Client: The target is a DUF5071 domain-containing protein from Blautia, with this sequence: MEDIDMAIDIDTLYEMLDEGQPTEVQEEALREARKIKSLSVFMQPIEYGWSWENCAKVICEKTDEELNSYKYEMLEWLQDLNWPGAFLIMERLEKMDPQLLLNAAIYAVKQALLLKDNEWLGWMSYLIKNKKFYDALSEEKKYQKILKRYYEEYWGELEY

The starting minibinder is: RRLGRRALIRLIRRALRHIERIARFLESHDGEGAREYYRRWLDYFIDKAEEYMALLEAWDRERQ

Structure prediction before any mutation:
């Protein structure tokens, strides 16, 4: 069925990934979750918000190449930094290869501007803490300036 | 990693908006399952707001 050797259906797995479960249950669920190749199942699963912290832990263990198809979904997770898992995802994105992330980040910034989602812009601006990412934006000066302004408003003085 | 003072204030404000939305929802919904589900989210955002307030106070003490 799935491309894994999993004995537990996905809804049961999400219930076990719930951060309120006993530690042993969460650890078993994490072991099973690591076997799943399709990472889409960990991208803010609908109706299982209490699993999102543990889903983010699984995501953070993956390589840049494994996460390459999910960059926009990870950027969407930053729409509300209070969401379970959002800090983990933000830090994982900040450490991603800037060349891989650049186009998805620019697209997400464009969507946030269209939607007038100032807080999403503020949280995404954390990415320029990575100087290489900031420098990669130099070919997109408009978005570089926008993210610098939001960073200074939300995170304080940018220091390189 | 260290959160900036402005980020902490924004996080507190957003958590408070979630608390307000959930409280308004609970006023209009009296099903047992819905109340329990949204009460857990309410407690979550209260805890987040308190966490960020403690960090903000620590931030302010360190500057003075």
């Amino acid at each position: 069925m799935e491309d894994i050797d999993m004995a537990i259906d996905i809804d049961t797995l999400y219930e076990m990934l719930d951060e309120g479960q006993p530690t042993e249950v969460q650890e078993e669920a994490l072991r099973e979750a690591r076997k799943i190749k399709s990472l889409s199942v960990f991208m803010q699963p609908i109706e299982y918000g209490w699993s999102w912290e543990n889903c983010a832990k699984v995501i953070c263990e993956k390589t840049d190449e494994e996460l390459n198809s999910y960059k926009y979904e990870m950027l969407e997770w930053l729409q509300d930094l209070n969401w379970p898992g959002a800090f983990l995802i933000m830090e994982r994105l900040e450490k991603m290869d800037p060349q891989l992330l650049l186009n998805a980040a620019i697209y997400a910034v464009k969507q946030a501007l269209l939607l007038k989602d100032n807080e999403w812009l503020g949280w995404m601006s954390y990415l320029i803490k990575n100087k290489k990412f900031y420098d990669a934006l130099s070919e997109e000066k408009k978005y570089q300036k926008i993210l610098k302004r939001y960073y200074e408003e939300y995170w304080g003085e940018l220091e390189y | 990693r260290r959160l900036g003072r402005r980020a902490l204030i924004r996080l507190i404000r957003r958590a408070l908006r979630h608390i307000e939305r959930i409280a308004r929802f609970l006023e209009s919904h009296d099903g047992e399952g819905a109340r329990e589900y949204y009460r857990r989210w309410l407690d979550y955002f209260i805890d987040k707001a308190e966490e960020y307030m403690a960090l903000l106070e620590a931030w302010d003490r360190e500057r003075q």

Consultant: All structures and binding changes here are computed predictions, not measurements.

Client: If you try Y44H in the binder, what outcome for binding do you anticipate?

Consultant: A predicted decline. Tyr44, in the binder's second helix, rests against the target's Trp50 and Pro84 and hydrogen-bonds to the backbone of its Asn82. Histidine is shorter and probably cannot do both jobs. The variant has no reliable placement on the target, so the starting design remains the baseline.

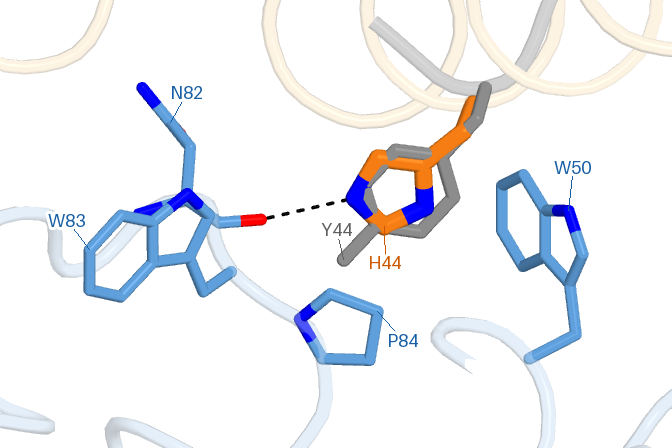
Y44H beside target Trp50, Asn82 and Pro84, with the old side chain gray, the new one orange and target residues blue. In every panel, a dashed line is a polar contact in that particular model; the text follows the consensus of the predictions, so the two can differ.

Client: Does the Y44K candidate hold on to the target more tightly?

Consultant: Seemingly not; its predicted grip loosens sharply, and no dependable bound structure emerges. Lysine is long but flexible and charged. It fares worse than histidine, which suggests that the target's Trp50 and Pro84 prefer a flat ring against their own.

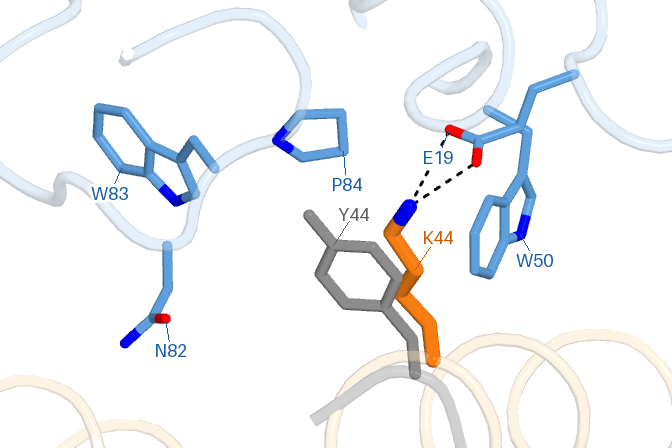
Y44K near target Glu19, Trp50, Asn82 and Pro84.

Client: How does R1M/K48R alter the way the binder recognises the target?

Consultant: Predicted recognition improves, making this the new baseline. In the binder's opening loop, Arg1 has no lasting contact, whereas Met1 lies against target Phe87, Met90 and Glu91, a partly greasy patch that plausibly suits methionine. Binder position 48, in the second helix, only grazes target Asn82 either way, while binder Tyr52 gains a hydrogen bond to that asparagine. The replacements arrive together, so neither earns sole credit.

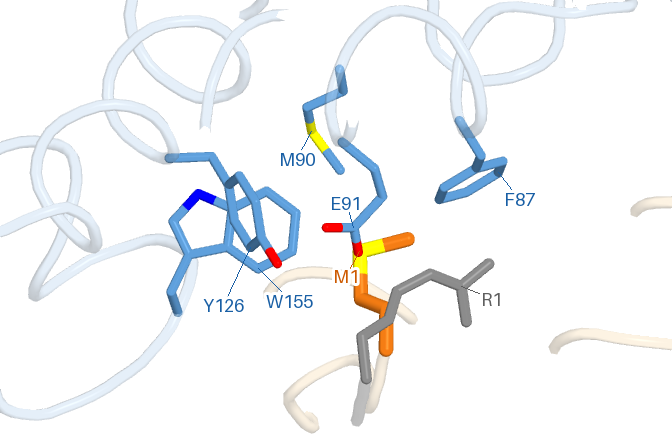
R1M with target Phe87, Met90 and Glu91.

Client: Tell me whether the R6K candidate gains or loses affinity.

Consultant: Neither; modelled affinity is about the same. Arg6, in the binder's first helix, leans on target Glu153 and Tyr154, while lysine reaches only Glu153. Keeping a positive charge near that acid may be enough. The baseline retains Arg6.

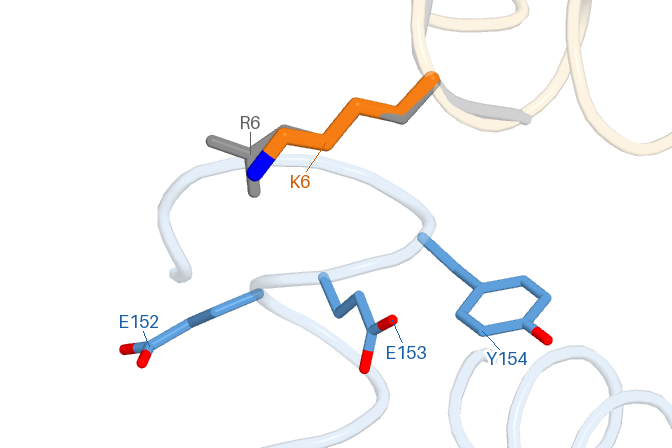
R6K alongside target Glu152, Glu153 and Tyr154.

Client: What is the net effect on binding when the baseline takes A15Q?

Consultant: A large predicted loss. Ala15, in the binder's first helix, just brushes target Asn82, and the glutamine variant cannot be placed with confidence. So slight a contact doesn't explain the loss, though there may be little room for a longer side chain.

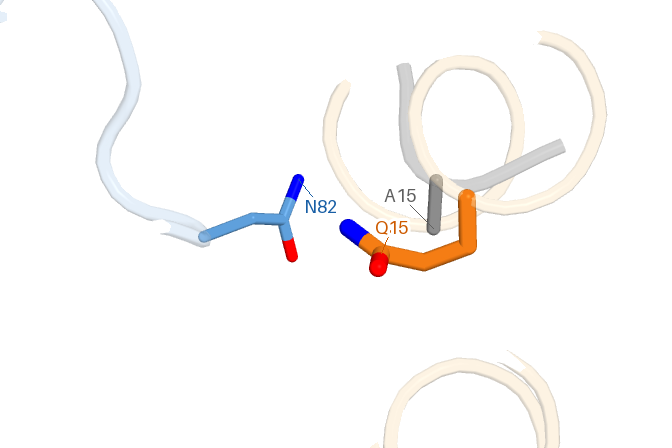
A15Q overlaid on the baseline pose, next to target Asn82.

Client: Tell me plainly whether M1F/Y44T helps or harms binding.

Consultant: It harms predicted binding badly, leaving the bound arrangement uncertain. Phenylalanine puts a rigid ring where binder Met1 fits against target Phe87 and Met90. Threonine lacks both the ring that Tyr44 offers target Trp50 and Pro84 and its reach toward Asn82. The earlier losses at position 44 make Y44T suspect, but M1F may contribute.

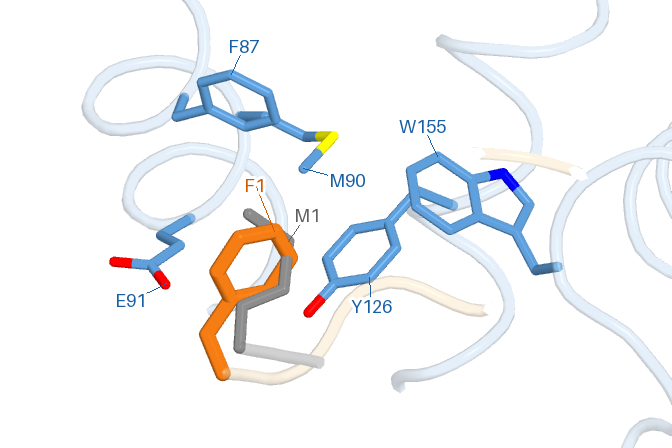
M1F among target Phe87, Met90, Glu91, Tyr126 and Trp155.

Client: What would you anticipate from Y44V?

Consultant: A steep decline in predicted binding, with no trustworthy pose. Valine is hydrophobic, but too short to copy tyrosine's fit against target Trp50 and Pro84, and it has no hydroxyl for Asn82. Greasiness alone appears insufficient here.

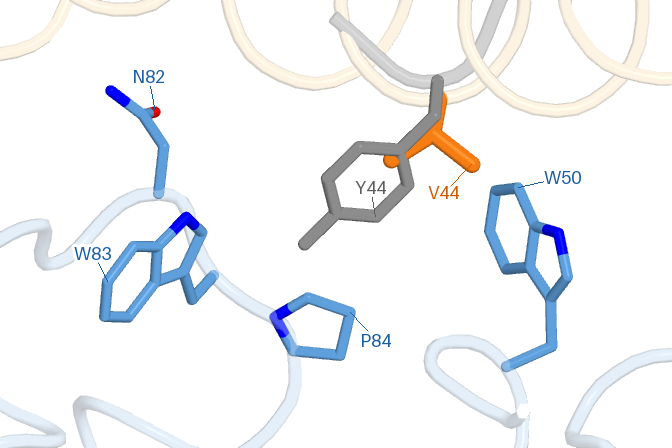
Y44V overlaid on the baseline pose, with target Trp50, Asn82 and Pro84.

Client: Does L11H/A15S grip the target more tightly?

Consultant: Seemingly not; the modelled grip is much weaker, and the new contacts are unclear. Leu11, in the binder's first helix, nestles against target Leu81 and Trp123 and makes a backbone hydrogen bond to Asn82, which binder Ala15 also skims. Both replacements add polarity, and burying histidine in that hydrophobic spot could be costly, although serine's share is unknown.

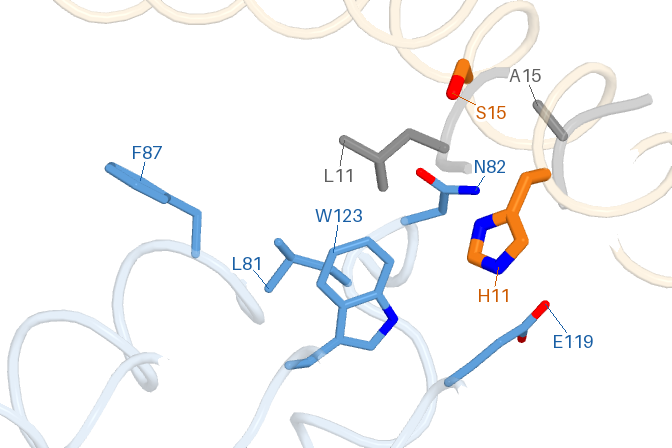
L11H/A15S near target Leu81, Asn82 and Trp123.

Client: How does I22Y/Y52N alter recognition?

Consultant: Predicted recognition is essentially unchanged, and neither replacement is kept. Binder position 22, in the first helix, makes no consistent target contact with either side chain. At position 52, in the second, asparagine trades tyrosine's hydrogen bond to target Asn82 for a faint touch, suggesting that bond is dispensable.

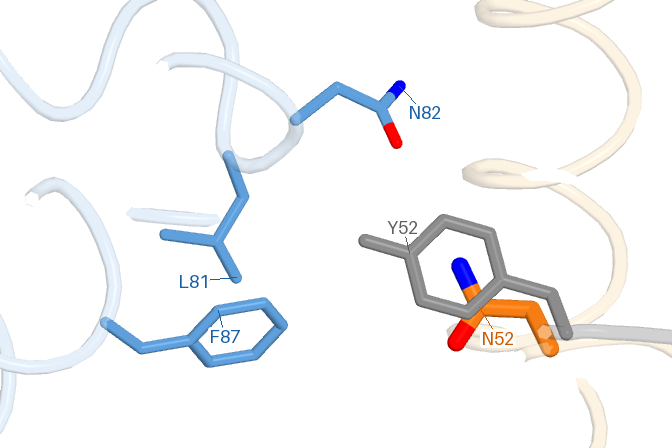
Y52N with target Leu81, Asn82 and Phe87.

Client: Does the M1Y/L11W candidate gain or lose affinity?

Consultant: It is predicted to lose a great deal, and finds no convincing position on the target. Binder Met1 fits against target Phe87, Met90 and Glu91, and binder Leu11 against Leu81 and Trp123. Bulky rings may overfill either site; this pair cannot tell us which.

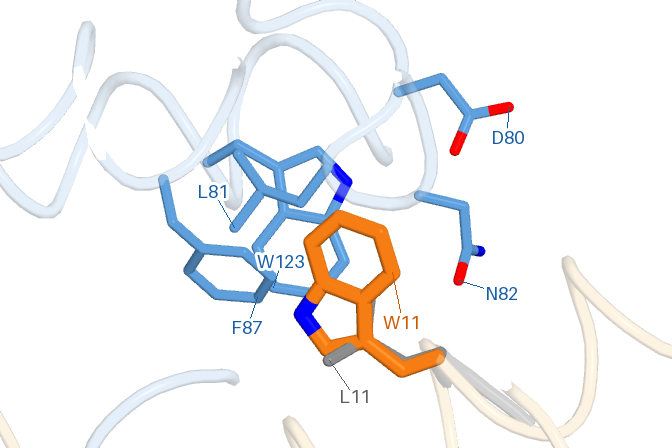
L11W overlaid on the baseline pose, beside target Leu81, Asn82 and Trp123.

Client: What is the net effect of R14S/F45L?

Consultant: Essentially none on predicted binding, so the baseline stands. Arg14, in the binder's first helix, forms salt bridges with target Asp80 and Glu119; serine offers just a hydrogen bond to Glu119. In the second helix, Phe45 presses on target Asn82, which leucine hardly reaches.

Elsewhere, binder Leu3, Ala7 and Trp41 lose contact with target Trp155, Trp123 and Gly49, respectively, while binder Arg6 and Arg10 gain packing against Gly156 and Glu153. These shifts may offset one another.

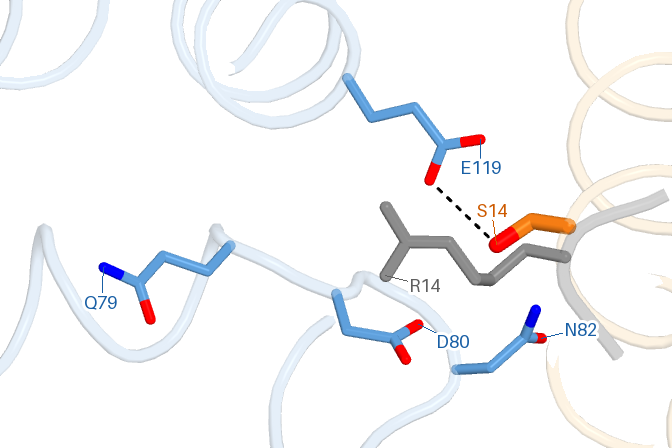
R14S near target Gln79, Asp80, Asn82 and Glu119.

Client: Plainly, does L3G/R6Q help or harm?

Consultant: It does severe harm to predicted binding, and no clear complex emerges. Glycine removes the loop side chain that binder Leu3 sets against target Phe87 and Trp155. Glutamine removes the positive charge beside target Glu153, which the tolerated R6K preserves. Either loss could matter.

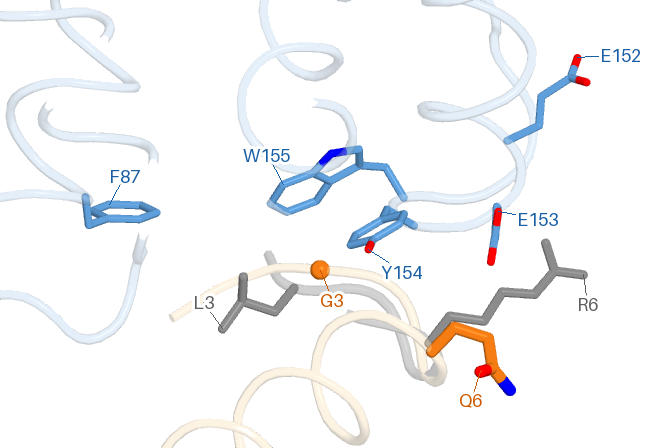
L3G/R6Q with target Phe87, Glu153, Tyr154 and Trp155.

Client: What do you expect for binding with A7P/R10I?

Consultant: A large predicted decline, with no reliable new contacts to inspect. In the binder's first helix, Ala7 touches target Trp123 and Trp155 and shares a backbone hydrogen bond with Tyr154. Binder Arg10 lies along target Trp123 and Tyr154 and pairs with Glu153. Proline lacks a backbone amide hydrogen and can distort a helix, while isoleucine cannot form a salt bridge, so both are possible causes.

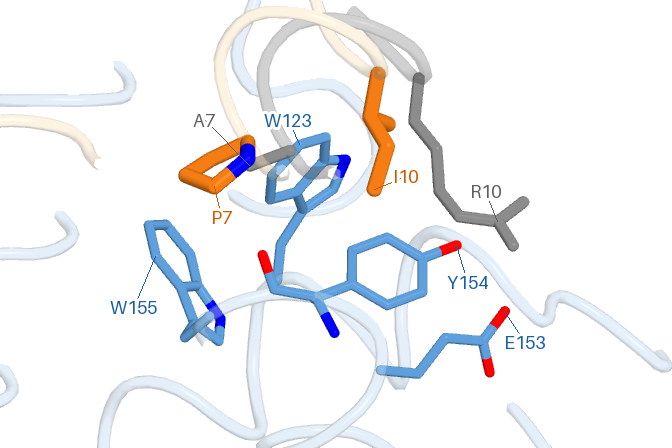
A7P/R10I beside target Trp123, Glu153, Tyr154 and Trp155.

Client: Does the R10V/I22Y candidate hold on more tightly?

Consultant: Seemingly yes; predicted binding improves, and both replacements join the baseline. Binder Val10 gives up the salt bridge to target Glu153 but still meets Trp123 and Tyr154, and now Glu119 too. A compact hydrophobic group may suit those rings. Binder Gly4 gains a backbone hydrogen bond with target Tyr154, while binder Tyr52 loses its bond to Asn82. Tyr22 still has no stable target contact, so valine is the likelier contributor, though it is never tested alone.

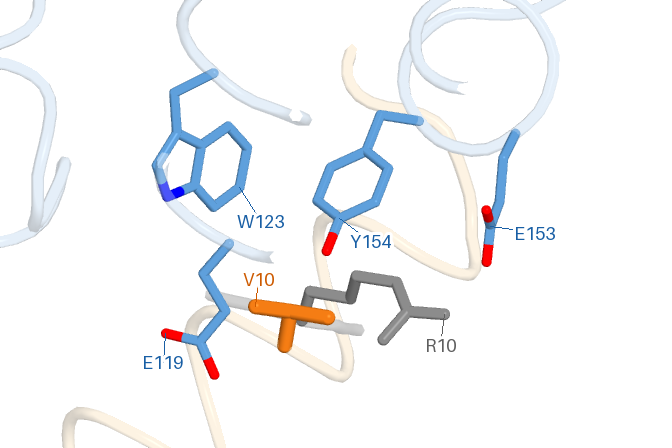
R10V among target Glu119, Trp123, Glu153 and Tyr154.

Client: How does G4P change recognition of the target?

Consultant: Predicted recognition improves greatly, and the replacement is kept. In the binder's opening loop, Pro4 exchanges glycine's backbone bond to target Tyr154 for packing against Trp155, and binder Ala7 loses its contact with Tyr154. Proline rings sit well on aromatic faces, and a stiffer loop may also cost less to order on binding.

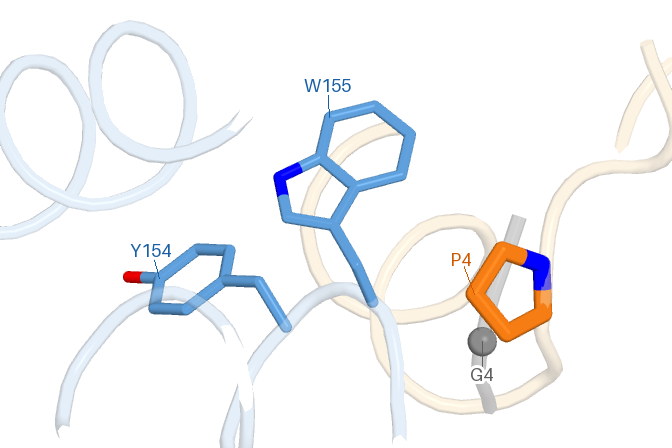
G4P next to target Tyr154 and Trp155.

Client: Does A7M/F45W gain or lose affinity?

Consultant: Predicted affinity falls heavily, and the binder's placement becomes uncertain. Binder Ala7 sits against target Trp123, and binder Phe45 against Asn82. Both replacements add bulk where the surfaces already meet, so crowding at either is plausible.

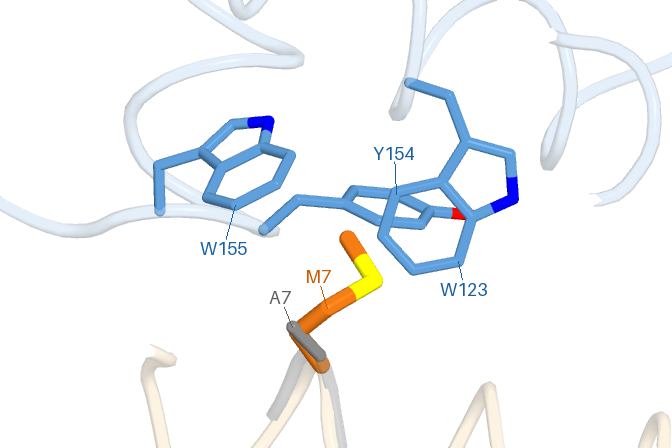
A7M overlaid on the baseline pose, with target Trp123, Tyr154 and Trp155.

Client: Which design comes out best overall?

Consultant: The one carrying R1M/G4P/R10V/I22Y/K48R, predicted to bind far better than the start, with a confidently modelled interface: MRLPRRALIVLIRRALRHIERYARFLESHDGEGAREYYRRWLDYFIDRAEEYMALLEAWDRERQ

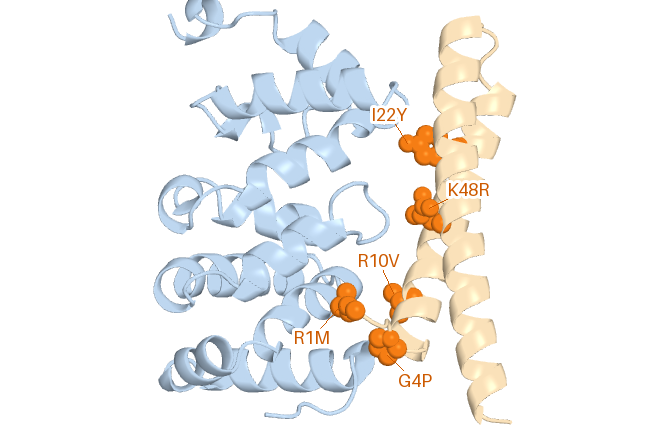
The final complex, with the target pale blue, the binder pale orange and side chains that differ from the start as orange spheres.

Client: What does this target want from a binder?

Consultant: The predictions favor modestly sized hydrophobic side chains against its aromatic residues. Binder Met1, Leu3 and Pro4 cover the patch around target Phe87 and Trp155, while Ala7, Val10 and Leu11 gather around target Trp123. Single replacements give the clearest support to proline at binder position 4, small alanine at 15, and tyrosine at 44, which joins binder Trp41 against target Trp50 and Pro84.

Binder arginines 6, 14, 17 and 40 pair with target acids, though not every salt bridge appears essential. The predictions argue against losing Tyr44 or putting glutamine at 15. Less certainly, since the evidence comes from paired replacements, they discourage stripping Leu3, aromatic rings at 1 or 11, proline at 7, and extra bulk at 7 or 45.